An aspartate on a β-strand, flanked by an alanine and a phenylalanine, set a negative charge among the nonpolar side chains of this binding site. The target was a bacterial HicB family antitoxin from a type II toxin-antitoxin system, possibly a single domain of it.

Target sequence: MRLVYRVEFETDPKTGQVTAKLPSLNHTADFGDTAEEAVANLRELAAGFVEVLLNEGKAVPPSDATGGGGVFLALEIKEGKRRRRAMSNRRARK

Starting minibinder, 83 residues: MLSPKQQAKILRLMVLSAFKKGRIKDIVEILREKYYRAIEEIRKEGELSPEEFIELIIKVFGDNAEELLKAVDKEKIKKIIKQ

Folding the sequences together gives this model.
């Protein structure tokens, strides 16, 4: 599945550390020395969080609308790619 | 010695591994909050020995530290340390 979320950036004026945040994905955030690094780290953390939501059967917040400009993060999330032992009566096959 | 970047890389790996091992969502949210606090501490402390880094993890994550340390792939940690 493909998800797209708007990114908000903040830079610490003392250190230059960049924080990247996804307000629409429960304010998931990560950091780096540059915006590019912060976004790369954020992508990894956000993908992991969404995978947990999917594995637990929880709602994933819908993608943000993209028509207004700004910076967006796209996530490519694997669905049902992992194989498990064949279900008996409890777990859905993945 | 571990640089702050190496510490952050290892910490992120630990948190992502714990997410995949998947306890109840309350645990996942707690680990996320403590992850943000740990990153702040790493940037303040600078270089740490592996032992000092483990102490930082214990300090910040408290009772969750054992589960976090068990969740991680040791081979991936070794690769990060070799950098």
């Amino acid at each position: 599945m493909r998800l797209v979320y708007r990114v908000e950036f903040e830079t610490d004026p003392k250190t230059g550390q960049v924080t990247a945040k996804l307000p629409s994905l429960n304010h998931t955030a990560d950091f780096g020395d540059t915006a590019e690094e912060a976004v790369a780290n954020l992508r990894e953390l956000a993908a992991g969080f969404v995978e947990v939501l999917l594995n637990e059967g929880k709602a994933v917040p819908p993608s943000d609308a993209t028509g207004g400009g700004g910076v967006f993060l796209a996530l490519e999330i694997k669905e049902g790619k992992r194989r498990r032992r064949a279900m008996s009566n409890r777990r859905a096959r993945k | 010695m571990l640089s702050p970047k190496q510490q952050a890389k290892i910490l992120r790996l630990m948190v992502l591994s714990a997410f995949k091992k998947g306890r109840i969502k309350d645990i996942v949210e707690i680990l996320r909050e403590k992850y943000y606090r740990a990153i702040e501490e790493i940037r303040k402390e600078g270089e740490l020995s592996p032992e000092e880094f483990i102490e930082l993890i214990i300090k910040v994550f408290g009772d969750n530290a054992e589960e976090l340390l068990k969740a991680v792939d040791k081979e991936k940690i070794k690769k990060i340390i070799k950098q």

All structures and binding outcomes here were computed predictions, not measurements.

At the start, the binder's first helix placed Arg12 against that aspartate, target Asp30, and laid Leu16 and Phe19 along a target helix. Its second helix ran from target Phe49 across the strands. Mutations were always made in the binder, and each mutant was compared with the parent sequence, the best design up to then.

After Val15→Ile, Leu16→Phe, Arg32→Val and Arg43→Leu, predicted binding hardly moved. Both arginines, in the second helix, traded polar bonds for packing: Val32 against target Thr28 and Phe49, Leu43 against target Gln17 and Phe31. Gains may have balanced losses, and the parent sequence was kept.

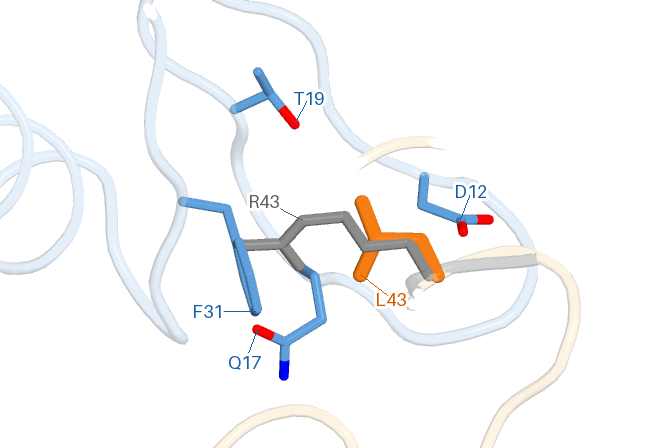
Arg43→Leu, with the old side chain gray, the new one orange, and target Asp12, Gln17, Thr19 and Phe31 blue. Each close-up shows one of several predicted models, with close polar atoms joined by dashes; a bond that most other predictions lack is treated as absent in the text.

The Lys5→His, Phe19→Tyr and Tyr35→His mutant was predicted to lose affinity. Lys5 had paired with target Asp33, Phe19 had met target Leu45, Phe49 and Val52, and Tyr35 had hydrogen-bonded to target Asp30. A hydroxyl may have suited Phe19's nonpolar surroundings poorly, but the mutant could not be placed reliably.

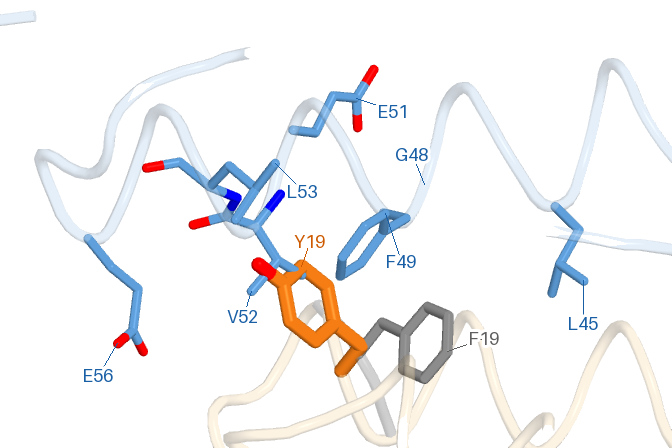
Phe19→Tyr beside target Leu45, Phe49 and Val52.

With Phe19→Trp and Lys20→Met in place, the modelled binder fell far short of the parent sequence. Its position was uncertain. Lys20 had only grazed target Glu51, so the bulkier ring at position 19 seemed the likelier cause.

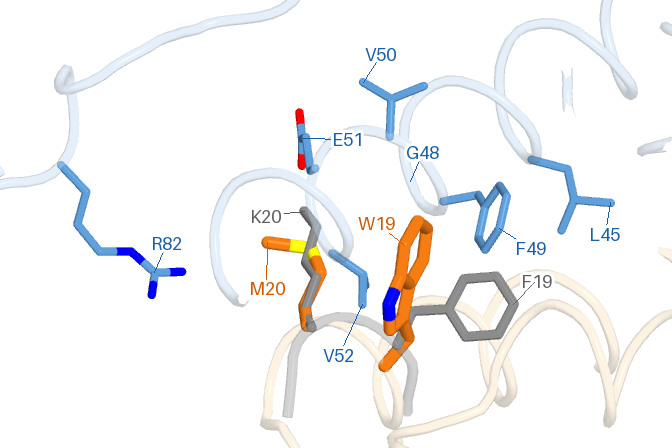
Phe19→Trp and Lys20→Met near target Phe49, Glu51 and Val52.

For Ala8→Gly, Tyr35→Phe and Tyr36→Val, computed binding was far stronger, and this mutant became the parent sequence. Phe35 still lay against target Asp30 and Leu45, without the hydrogen bond. Val36 gave up tyrosine's bond to the target Ala29 backbone, and Gly8 brushed target Phe31. The binder shifted, bringing Leu16 to target Gly48, Leu31 to target Phe49 and the Val28 backbone to target Asn26. Smaller side chains may have allowed better seating, though no single mutation could be credited.

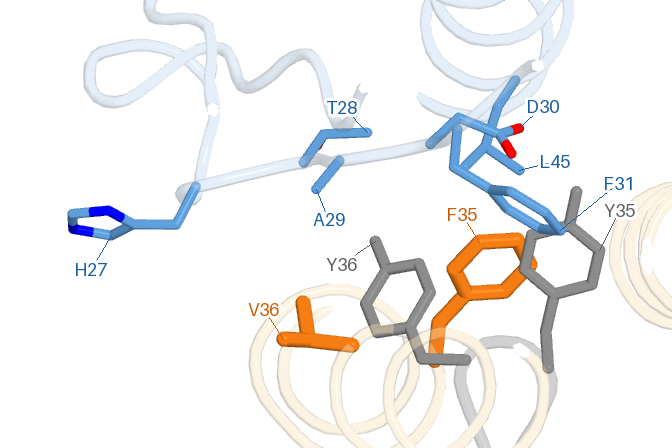
Tyr35→Phe and Tyr36→Val with target Ala29, Asp30, Phe31 and Leu45.

Per the model, binding after Arg12→Tyr, Arg32→Ser and Arg43→Trp moved sharply downward. No dependable complex emerged. Arg12 and Arg43 had formed salt bridges with target Asp30 and Asp12, respectively, which neutral rings could not reproduce.

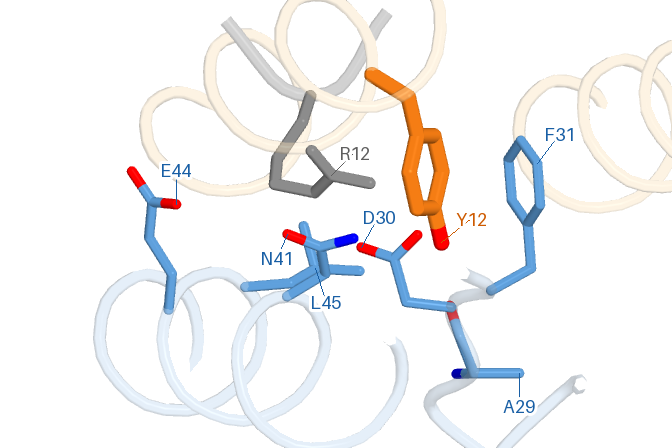
Arg12→Tyr near target Asp30, Asn41 and Glu44.

The Lys5→Asn, Leu16→Tyr, Ile27→Leu and Val36→Phe mutant was expected to lose much affinity. Lys5 had paired with target Glu37, while Leu16 and the loop residue Ile27 had rested on the target helix. Lost charge or added bulk could have been responsible, but the bound arrangement was unresolved.

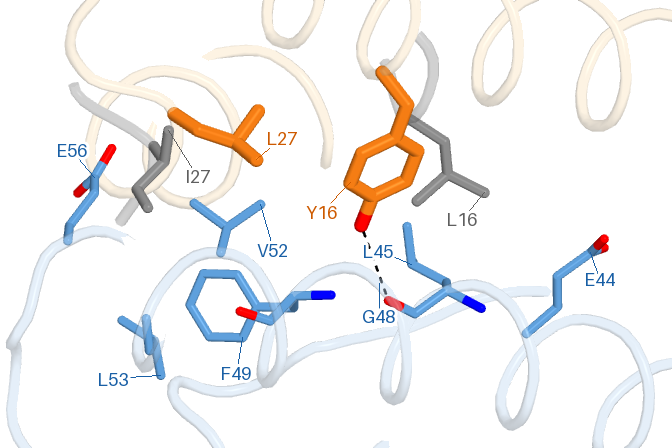
Leu16→Tyr and Ile27→Leu along target Glu44, Leu45, Phe49 and Val52.

Carrying Leu31→His, Arg32→Tyr and Arg43→Met, the binder greatly underperformed the parent sequence in prediction. It found no convincing placement. Histidine plausibly made a poor substitute for leucine against nonpolar target Leu45 and Phe49, and methionine offered target Asp12 no charge.

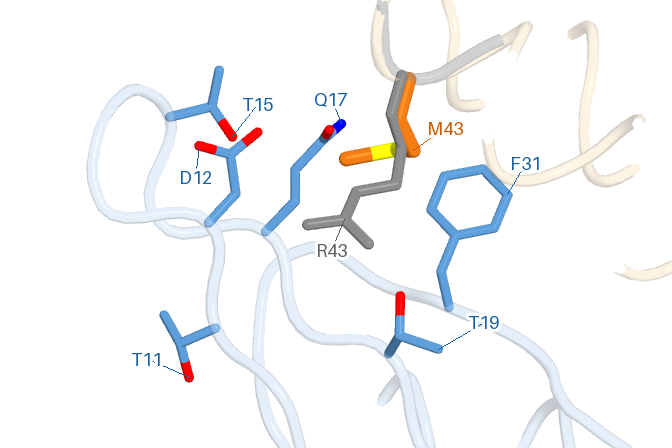
Arg43→Met near target Asp12, Thr19 and Phe31.

Next came Lys5→His, Leu31→Gln and Arg43→Asn, whose computed binding was far weaker. Again a polar group replaced the leucine facing target Leu45 and Phe49, while salt-bridging partners for target Glu37 and Asp12 were removed. With no trustworthy structure, either explanation remained possible.

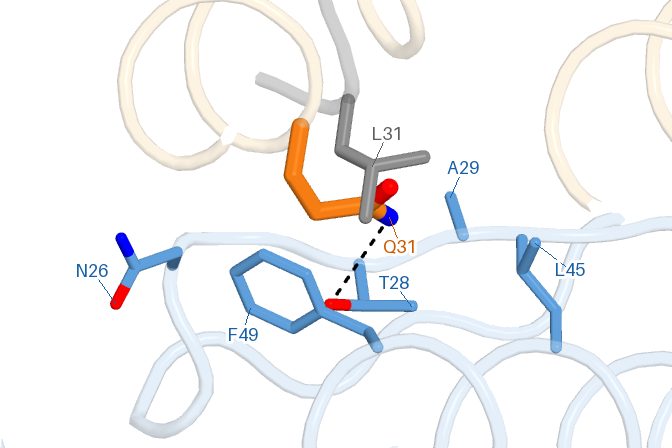
Leu31→Gln beside target Leu45 and Phe49.

After Lys5→Glu, Ile27→Tyr, Leu31→Ile and Ile39→Met, predicted binding dropped steeply. Glu5 may have repelled target Glu37, and the other mutations reshaped packing residues, including Ile39, which had covered target Ala29, Asp30 and Phe31. The new contacts could not be established.

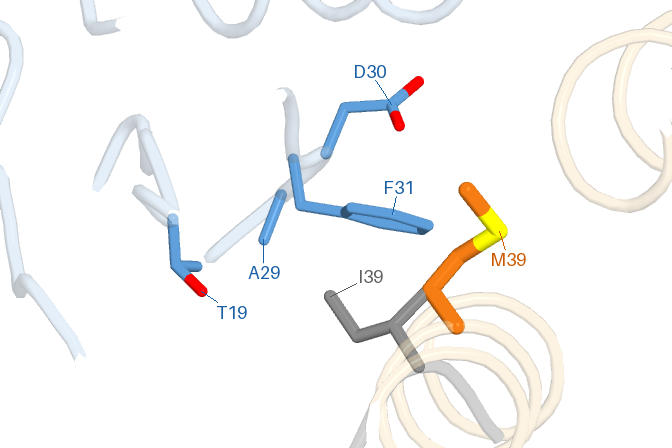
Ile39→Met over target Ala29, Asp30 and Phe31.

The Arg12→Met, Phe35→Leu and Arg43→Glu mutant suffered a large loss of predicted affinity. Its geometry was uncertain, but it removed both the charge and the ring that had met target Asp30, and put an acid where arginine had paired with target Asp12.

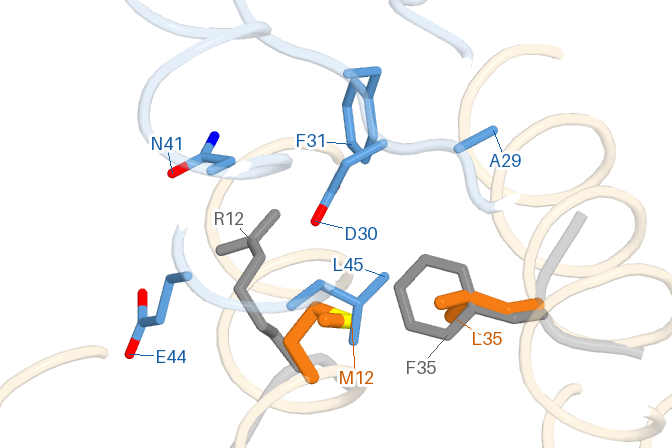
Arg12→Met and Phe35→Leu around target Asp30, Asn41 and Leu45.

With Lys5→Arg, Val28→Leu and Phe35→Lys in place, the modelled binder trailed the parent sequence by a wide margin. Arg5 and Leu28 preserved their predecessors' contacts. Lys35 gained a salt bridge to target Asp30 and a hydrogen bond to the target Ala29 backbone, while Leu31 left target Leu45. Stripping water from a charge beside that leucine may have cost more than the new bonds repaid.

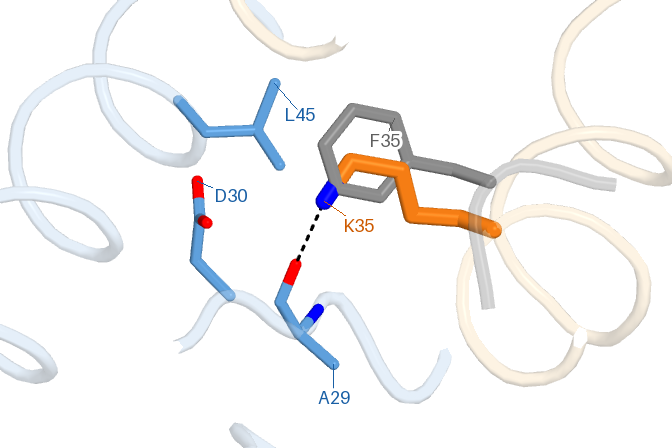
Phe35→Lys with target Ala29, Asp30 and Leu45.

For Leu16→Ile, Arg32→Pro and Val36→Ser, computed binding was much weaker. Pro32 reached target Phe49 and Ser36 bonded to the target His27 backbone, but Ile16 lost target Leu45 and Gly48, and Leu31 lost target Leu45 and Phe49. Proline, lacking an amide hydrogen, may also have strained the second helix.

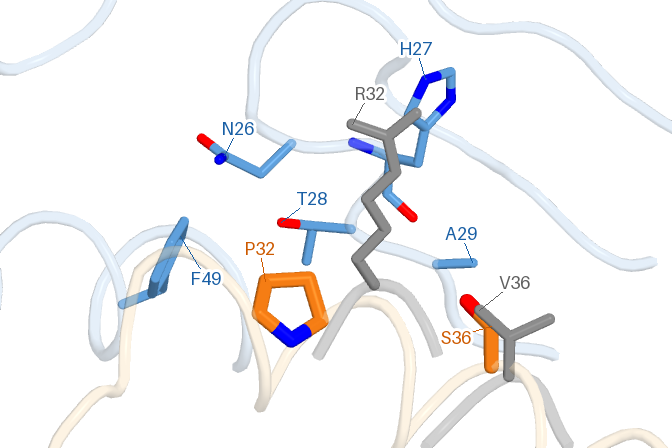
Arg32→Pro and Val36→Ser near target Asn26, His27, Thr28 and Phe49.

Per the model, binding after Lys25→Glu and Arg32→Ile moved upward, and both mutations were carried forward. Whereas Arg32 had leaned on target His27, Ile32 settled against target Thr28, Leu45 and Phe49, a plausible hydrophobic gain. In the loop, Glu25 made a backbone hydrogen bond to target Lys58 despite approaching the like charge of target Glu56, while Ile27 lost its packing.

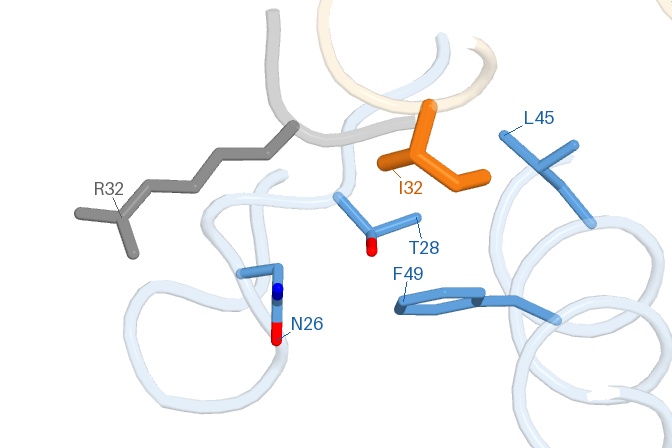
Arg32→Ile among target Asn26, Thr28, Leu45 and Phe49.

The Glu25→Lys, Asp26→Gly, Val28→Ala and Ile57→Val mutant was predicted to gain affinity and became the parent sequence. Restoring Lys25 removed the like charge beside target Glu56. The Gly26 backbone bonded to target Glu56 and Lys58, perhaps helped by glycine's conformational freedom, where aspartate had scarcely made contact. Ala28 still met target Phe49 and Val52, and position 57, in the third helix, made no lasting contact.

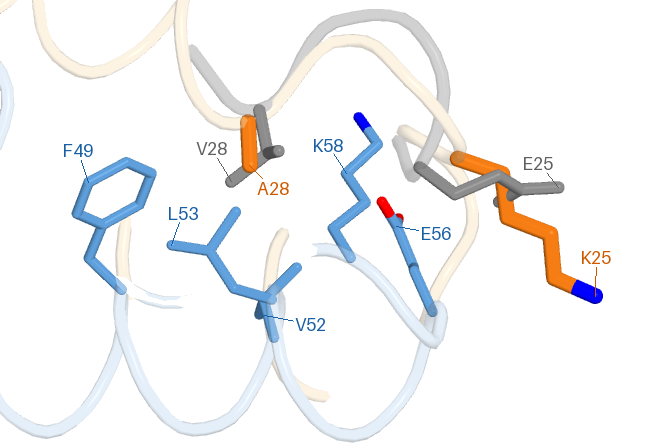
Val28→Ala and Glu25→Lys with target Phe49, Val52, Glu56 and Lys58.

With Pro4→Leu, Ile27→Val and Arg43→Asp, the modelled binder roughly matched the parent sequence, which was retained. Position 4 switched from target Phe31 to target Gln17. Asp43 faced target Asp12 with a like charge, but its hydrogen bond to target Thr15 and new packing between Ile42 and target Phe31 may have compensated.

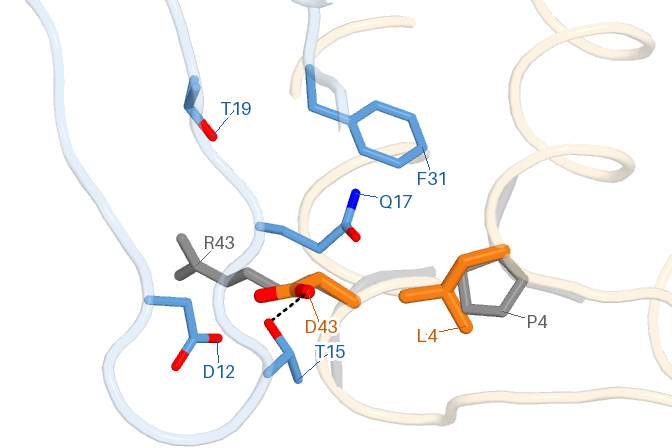
Arg43→Asp and Pro4→Leu near target Asp12, Thr15, Gln17 and Phe31.

For Glu29→Trp, Phe35→Ile and Val36→Ile, all in the second helix, computed binding was weaker. Trp29 spread over target Asn26, Phe49, Leu53 and Pro61 but forfeited the salt bridge to target Lys58. Ile35 lost target Asp30 and Ile36 lost target Thr28, and together the losses apparently outweighed the added surface.

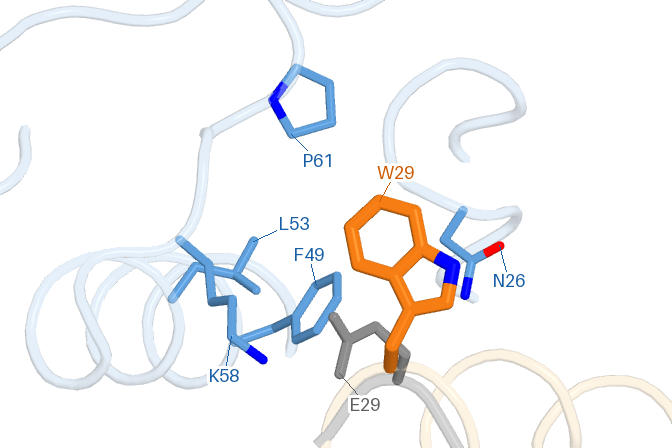
Glu29→Trp among target Asn26, Phe49, Leu53, Lys58 and Pro61.

After Val36→Ala and Arg43→Lys, predicted binding stayed about level, and the parent sequence stood. Ala36 relinquished close packing with target Thr28 and Ala29. Lys43 exchanged the salt bridge to target Asp12 for contacts with target Gln17, Thr19 and Phe31, which perhaps made up the difference.

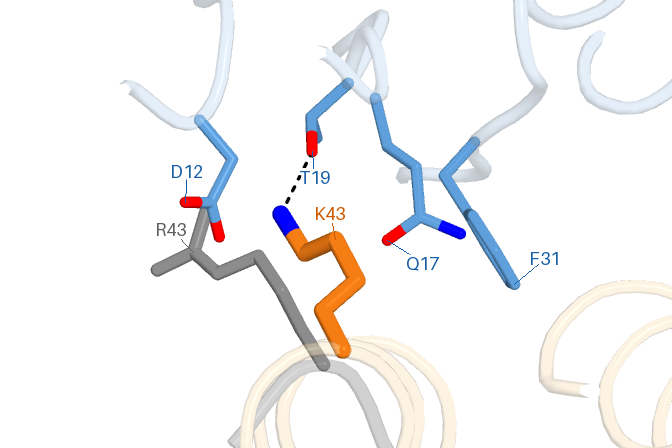
Arg43→Lys near target Asp12, Gln17, Thr19 and Phe31.

The best design overall carried Ala8→Gly, Asp26→Gly, Val28→Ala, Arg32→Ile, Tyr35→Phe, Tyr36→Val and Ile57→Val. It was predicted to bind far better than the start, through a confidently modelled interface.

Final sequence: MLSPKQQGKILRLMVLSAFKKGRIKGIAEILIEKFVRAIEEIRKEGELSPEEFIELVIKVFGDNAEELLKAVDKEKIKKIIKQ

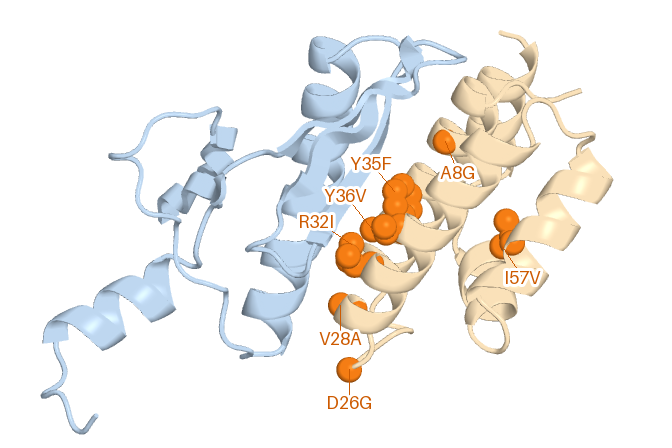
The final complex, with the target pale blue, the binder pale orange and side chains differing from the start as orange spheres.

The predictions favored a nonpolar binder face over target Leu45, Phe49 and Val52, built from Leu16, Phe19, a small Ala28, Ile32 and aromatic Phe35, with compact Val36 and Ile39 on the target strand. Around it, the favored design held complementary charges: Arg12 for target Asp30, Lys5 for target Glu37 and Glu29 for target Lys58. Gly26 supplied backbone hydrogen bonds from the loop, while binder position 43 tolerated leucine, aspartate and lysine.

The predictions disfavored mutants with polar replacements at binder positions 31 or 35, smaller aliphatic residues at 35, larger rings at 19, proline in the second helix, or loss of Arg12. Because every mutant combined several mutations, these preferences remained inferences. Across them, well-seated nonpolar side chains seemed to count for more than extra polar bonds in the middle of the site.